# Minibinder mutations against coatomer subunit zeta

The target is coatomer subunit zeta from Trebouxiophyceae.

Target sequence: MDCGRIQCFLIATTTGSVVYERFYLRFTDVEKADIRAAFQRASEFLITGASDESEFADRYKAGSIALRLEGDIVFYALGTGEYDELNLAETIRAISLGLRDTLKKPTEAALFDNYGRLCMVVDEVINEGILEAVDRDAIQRGMKMKLAGE

Starting minibinder: MSEPRRLLLVQLQPRGGTTRYLLVPVPASASEREVERIVRRKVARHPSARDVRLRIRRARSLR

Predicted structure:
């Protein structure tokens, strides 16, 4: 019995430009395109009247989607099994907090200018599709160790 | 200084439309009446959520 996995984490602008994407399973190009389209459909609520930090969920096949609006960017996650909408929302919140600790405001420009740190924060929270760190202090300790080793 | 909160999965079922979901943080100490008020306020802010049936499906404590 498969306990599930985070299958995809993605950050895009509210206009649809992808800033970061990570697939934690070997998907074909067609499957990846399907997942991106599912994220786009789920985000429709974010465009209509949403305030900053709004969070939404959706279903995708046998899996779950969570998303979160922060300024001009949107965080997305797809998971299966134990990675339901609420678990995914917690995952996204952990990454968002880690990015705010590393960057003043996680804007599109800041993410591109600090892409290495972006990747490090995501990797502290998600390890090969498995949620590793969920609290701010654990993420900061992991980031300190990585940056000290530079 | 994070406040204790719960994250609610709220199902939005419009008549004849696609089921959608909203994630709503509420204070962990909120009464059922306060939870209902918070959820209804969040739902009312979305123009496409008018005339929808809503249900709270699950909740999870936030860390």

All structures and effects described here are computed predictions, plausible but not verified by measurement.

## The first strand and the target's Leu86

Trial 1 is L9F/R63I. The binder's Leu9, on its first strand, rests against target Glu85 and Leu86, while its terminal Arg63 forms a salt bridge with target Glu90 and touches Val134. Scored against the target, the variant shows a predicted loss in affinity. It has no reliable bound pose, so crowding by the ring and loss of the charge pair are only possible explanations. The starting sequence remains the working design.

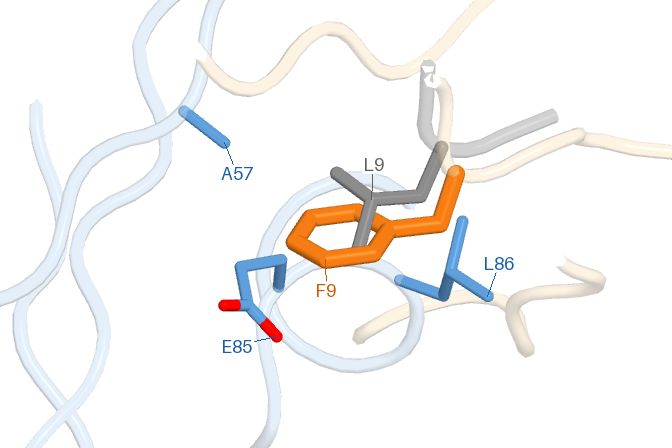
L9F overlaid on the earlier pose near target Ala57, Glu85 and Leu86, with the old side chain gray, the new one orange and target residues blue. Here and below, any dashes link polar atoms that lie close in one sampled model; the discussion ignores those that don't recur across predictions.

Trial 2, L7Y/L9T, replaces two first-strand leucines that both contact target Leu86. Our model estimates that the pair diminishes binding, and it cannot place the binder with confidence. A bulky tyrosine and a short, polar threonine may cover that hydrophobic side chain less well. Neither is kept.

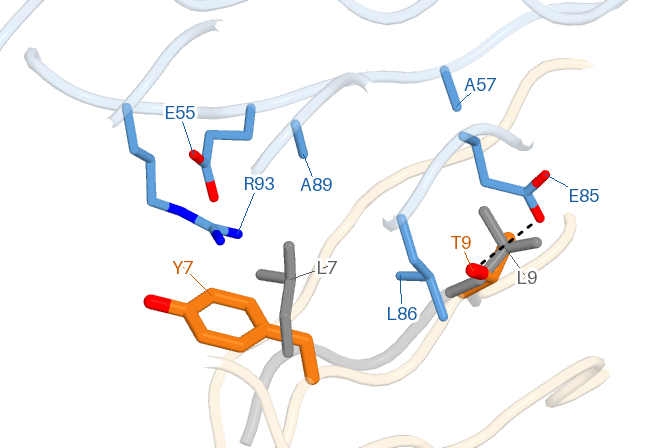
L7Y/L9T near target Glu85, Leu86, Ala89 and Arg93.

Trial 3 is L7E/P47A. Binder Leu7 lies against target Leu86, and Pro47, in a binder loop, against target Thr48. As a result of these mutations, affinity is predicted to be lost, and both are dropped. The pose is again uncertain. Putting a carboxylate against a leucine is a plausible cost, though the proline change could contribute.

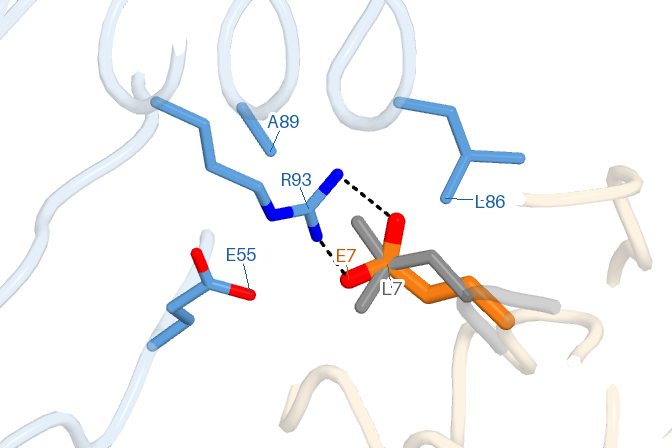
L7E near target Glu55, Leu86, Ala89 and Arg93.

## Around the target's Phe56 and Asp58

Trial 4 is T18R/H46Y. Binder Thr18 sits in a loop with no steady target contact, and His46, on the binder's helix, touches target Phe56. The binder bearing both mutations is predicted to engage the target more tightly than the working design does, and takes its place.

Arg18 forms a salt bridge with target Asp58, and Tyr46 reaches target Phe45 and Ala50 as well as Phe56. Binder Pro47 loses its hold on target Thr48. The added charge pair and the broader aromatic contact could each explain the gain.

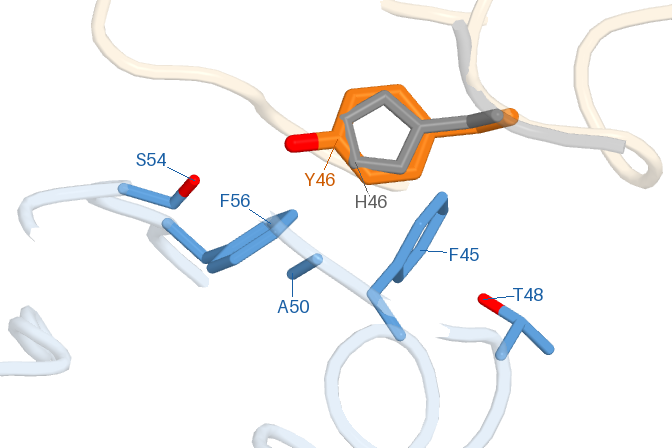
H46Y among target Phe45, Thr48, Ala50 and Phe56.

Trial 5 is L9N/L23R. Binder Leu9 contacts target Glu85 and Leu86. Leu23, on the second strand, makes a backbone hydrogen bond with target Glu55 and lies across residues 55 to 57. Predicted binding strength seems far lower than for the working design, which stays. No dependable pose emerges, perhaps because two hydrophobic contacts turn polar at once.

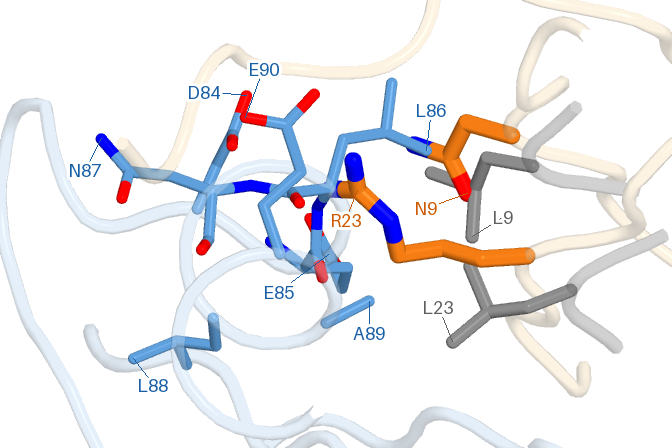
L23R/L9N overlaid on the earlier pose near target Glu85, Leu86, Ala89 and Glu90.

Trial 6 is L22G/A59R. The binder's second-strand Leu22 leans on target Phe56, and its third-strand Ala59 grazes target Leu86. Introducing the pair sharply decreases predicted affinity and leaves the binding mode unresolved, so it is discarded. Glycine removes the side chain that met Phe56 and tends to destabilize strands, while arginine may be too large for the alanine's place.

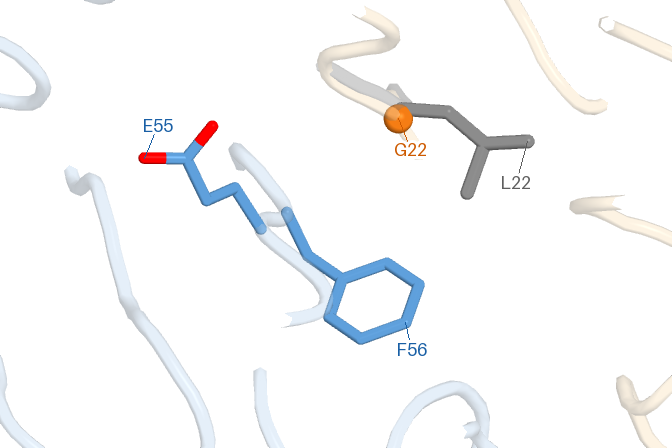
L22G beside target Glu55 and Phe56.

## The third strand and the rim of the interface

Trial 7 is A59S/R60Q, both on the binder's third strand. Ala59 only brushes target Leu86, whereas Arg60 lies along target Leu86, Asn87 and Glu90. This variant shows a computed gain in affinity and becomes the working design.

Ser59 still just brushes Leu86, Gln60 retains only the Leu86 contact, and binder Leu9 slips away from that residue. These thinner contacts do not explain the gain.

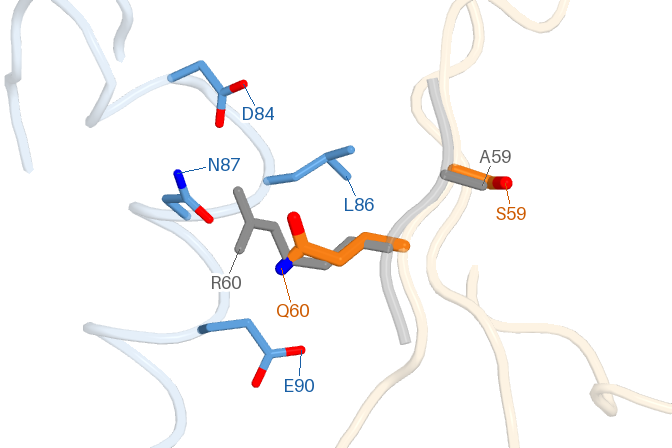
R60Q/A59S near target Asp84, Leu86, Asn87 and Glu90.

Trial 8 is Q11E/R20L/P47M. In the binder, first-strand Gln11 has no steady partner, and Pro47 hardly reaches target Thr48. Second-strand Arg20 lies on target Glu44 and Phe45, forming a salt bridge with the former. Our model estimates that the combination boosts binding, and all three mutations carry forward.

Leu20 gives up the salt bridge and nestles against target Phe45 and Leu46, while Glu11 and Met47 make no lasting contact. Binder Tyr46 also picks up target Leu46, and binder Leu62 picks up target Glu90. A better hydrophobic fit around Phe45 is a reasonable guess, but no mutation is isolated.

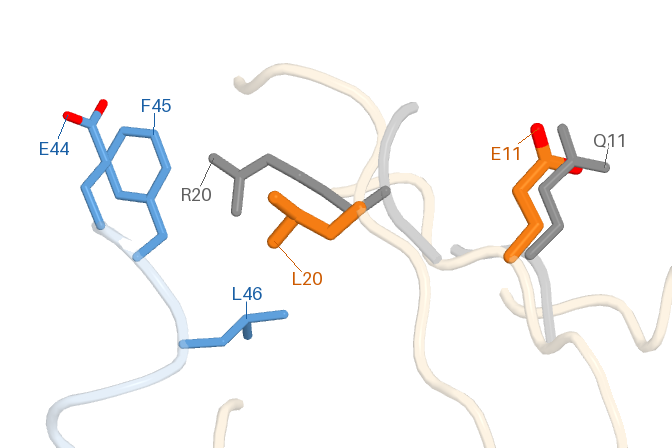
R20L/Q11E, with target Glu44, Phe45 and Leu46.

Trial 9, L54I/R55E, changes two third-strand binder residues that make no steady contact with the target. Affinity is predicted to be gained as a result, and both join the working design.

The new side chains also stay clear of the target, and binder Leu20 loses its contact with target Leu46. The interface offers no explanation, although isoleucine's preference for strands or the altered surface charge might matter.

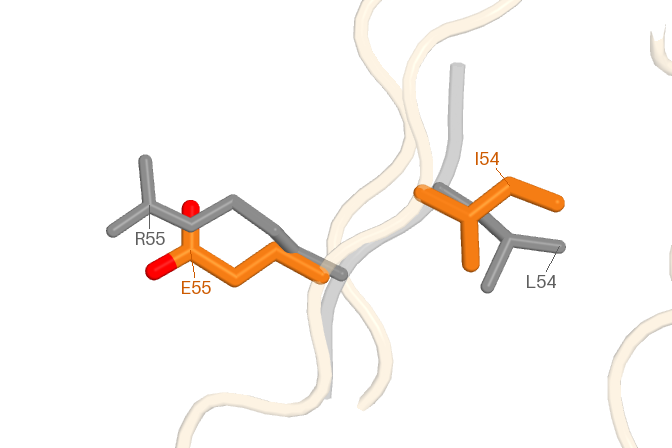
L54I/R55E, with no target residue close enough to draw.

Trial 10 is Q60M/L62S. Binder Gln60 now touches target Leu86 and hydrogen-bonds to Asn87, while Leu62, in the binder's tail, rests on target Arg93. The variant is expected to engage the target much less tightly than the working design does, and is set aside.

Met60 contacts target Leu86, Asn87 and Glu90, and Ser62 hydrogen-bonds to Glu90 and Arg93. However, the hydrogen bond to Asn87 is gone, and binder Arg58 no longer touches Leu86. New polar contacts, which must compete with water, may be poor compensation for these losses and for the leucine's packing.

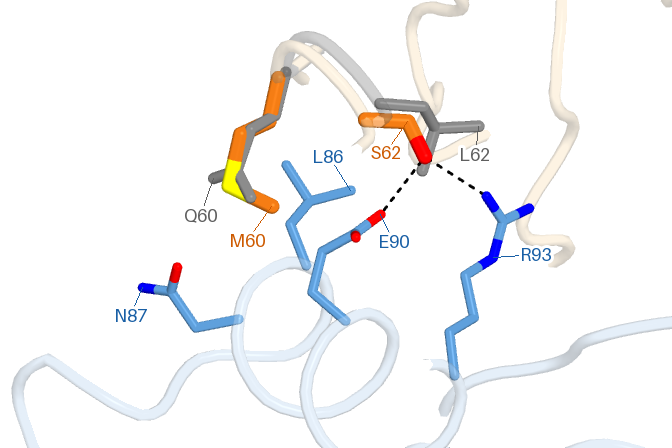
Q60M/L62S near target Leu86, Asn87, Glu90 and Arg93.

## The strand pairing and its flanks

Trial 11 is L8N/Y21E. The binder's first-strand Leu8 has only a glancing contact with target Leu86. Its second-strand Tyr21 makes a backbone hydrogen bond with target Ala57 and covers Ala57 and Arg59. Predicted binding seems far weaker than for the working design, and the pair is rejected. With no trustworthy pose, one can only infer that losing the ring hurts, or that asparagine unsettles the binder's sheet.

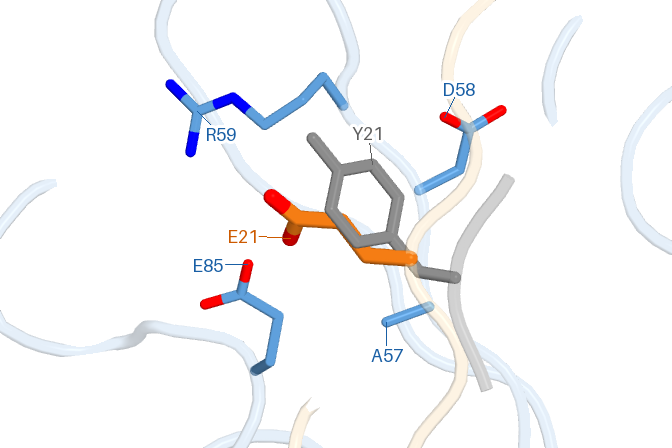
Y21E near target Ala57, Asp58, Arg59 and Glu85.

Trial 12 is Y21Q/R45T/Y46M. Binder Tyr21 covers target Ala57 and Arg59. On the binder's helix, Arg45 hydrogen-bonds to the backbone of target Gly49, and Tyr46 now contacts Gly49, Ala50 and Phe56. Introducing the three mutations greatly decreases predicted affinity, so none is retained.

Gln21 preserves the backbone bond and contact with Ala57 but loses Arg59. Thr45 scarcely reaches Gly49, and Met46 holds only Phe56. All three side chains do less, so the cost is probably shared.

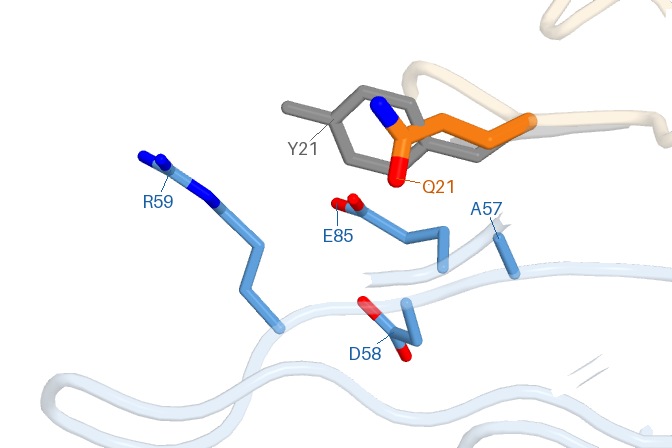
Y21Q beside target Ala57, Asp58, Arg59 and Glu85.

Trial 13 is R18L/R45W/L62M. Binder Arg18 pairs with target Asp58, Arg45 bonds to the backbone of target Gly49, and Leu62 lies on target Arg93. The variant shows a large computed loss in affinity, and the working design stands.

Leu18 finds no steady partner, Trp45 settles against target Ser51, and Met62 keeps the Arg93 contact. The two lost arginine interactions are the likeliest cause.

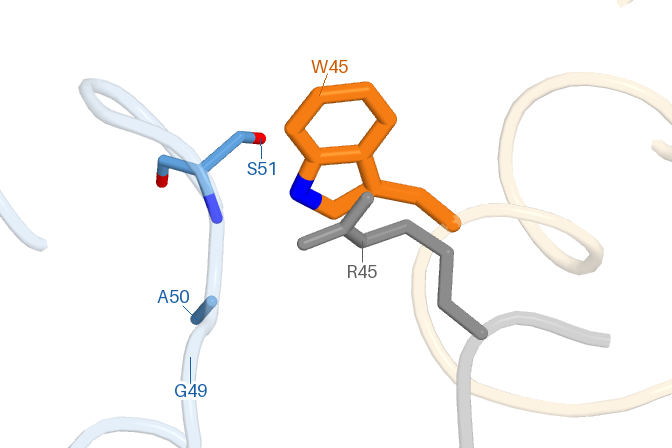
R45W near target Gly49, Ala50 and Ser51.

Trial 14 is L20E/Y21F/L62I. Binder Leu20 contacts target Phe45, Tyr21 contacts target Ala57 and Arg59, and Leu62 contacts target Arg93. Our model estimates that these mutations diminish binding, and they are not adopted.

Glu20 still meets Phe45, as binder Met47 now does, and Phe21 preserves the tyrosine's contacts. Ile62 only skims Arg93. A charge against an aromatic ring, or looser packing in the tail, could account for the decline.

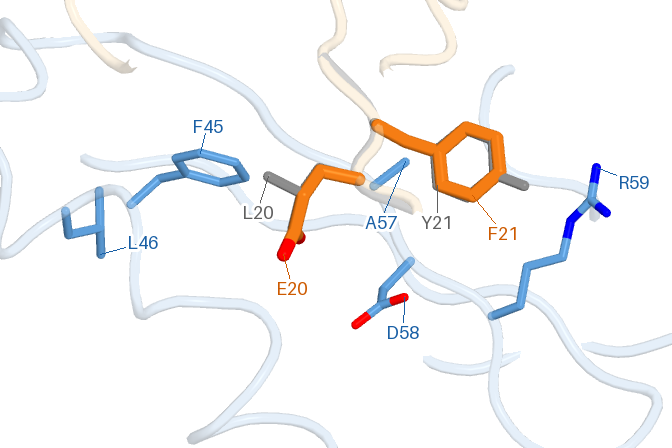
Y21F/L20E near target Phe45, Leu46, Ala57 and Arg59.

Trial 15 is L7D/M47H/R63H. Binder Leu7 sits against target Leu86, Met47 lightly touches target Phe45, and Arg63 now lies along target Val134 and Asp135. As a result of the changes, much affinity is predicted to be lost, and the working design is unchanged. The model finds no convincing pose. As with the tyrosine and glutamate at position 7, poorer coverage of Leu86 is a possible cause.

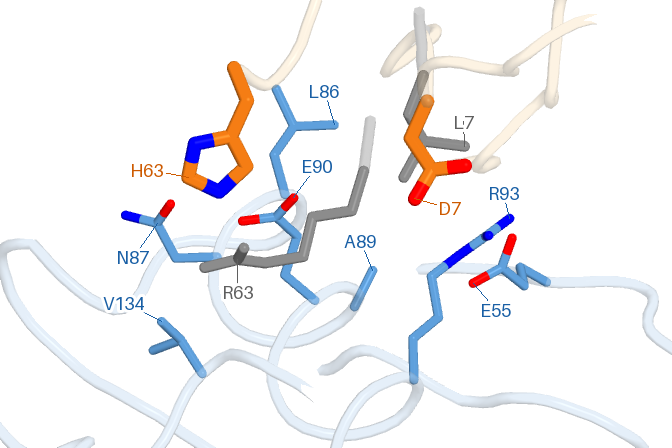
R63H/L7D overlaid on the earlier pose near target Leu86, Glu90, Arg93 and Val134.

Trial 16 is R18H/Y21F. Binder Arg18 forms the salt bridge with target Asp58, and Tyr21 lies over target Ala57 and Arg59. The variant is predicted to bind far less tightly than the working design, and is dropped.

Phe21 again keeps the tyrosine's contacts, but His18, shorter than arginine and mostly neutral, makes no steady contact. Both replacements of Arg18 accompany large losses, which points to the salt bridge, although the missing tyrosine hydroxyl cannot be excluded.

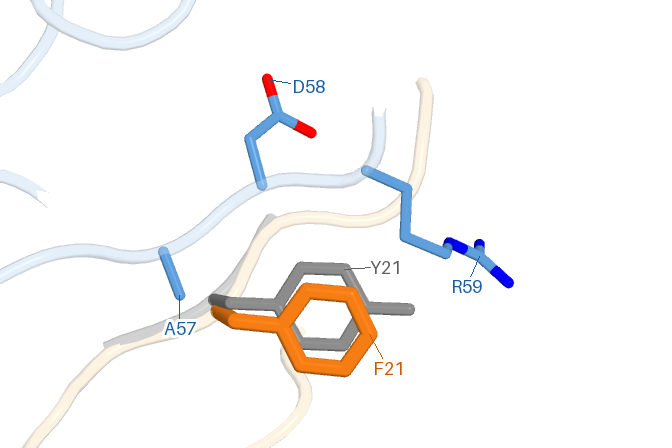
Y21F beside target Ala57, Asp58 and Arg59.

## What the target wants from a binder

The best design comes from trial 9 and carries Q11E/T18R/R20L/H46Y/P47M/L54I/R55E/A59S/R60Q. It has a confidently modelled interface and is predicted to bind far better than the starting design.

Final sequence: MSEPRRLLLVELQPRGGRTLYLLVPVPASASEREVERIVRRKVARYMSARDVRIEIRRSQSLR

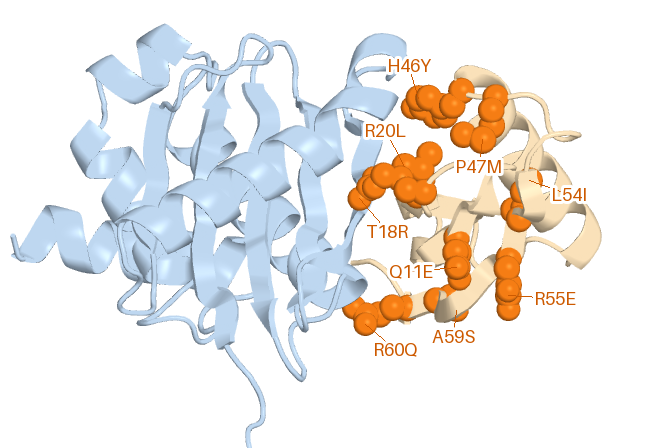
The final complex, with the target pale blue, the binder pale orange and the mutated side chains as orange spheres.

The predictions favor a binder strand that pairs with the backbone of target Glu55 and Ala57, here through Leu23 and Tyr21. Around it they favor hydrophobic side chains: binder Leu20 on target Phe45, Leu22 and Tyr46 on target Phe56, and Leu7 and Leu9 at target Leu86 and Glu85. Binder Leu62 covers target Arg93.

The favored polar contacts are binder Arg18 with target Asp58, Arg45 with the backbone of target Gly49, and Gln60 with target Asn87. Binder Arg58 pairs with target Asp84 and Glu85, and Arg63 rests by target Val134 and Asp135, though Arg58 is never varied.

The predictions argue against shortening Arg18, removing the rings at binder positions 21 and 46, or making the interface leucines polar. Every variant that replaces Leu7 or Leu9, even with an aromatic residue, loses a reliable pose. Since each trial combines mutations, these preferences are inferences about individual positions.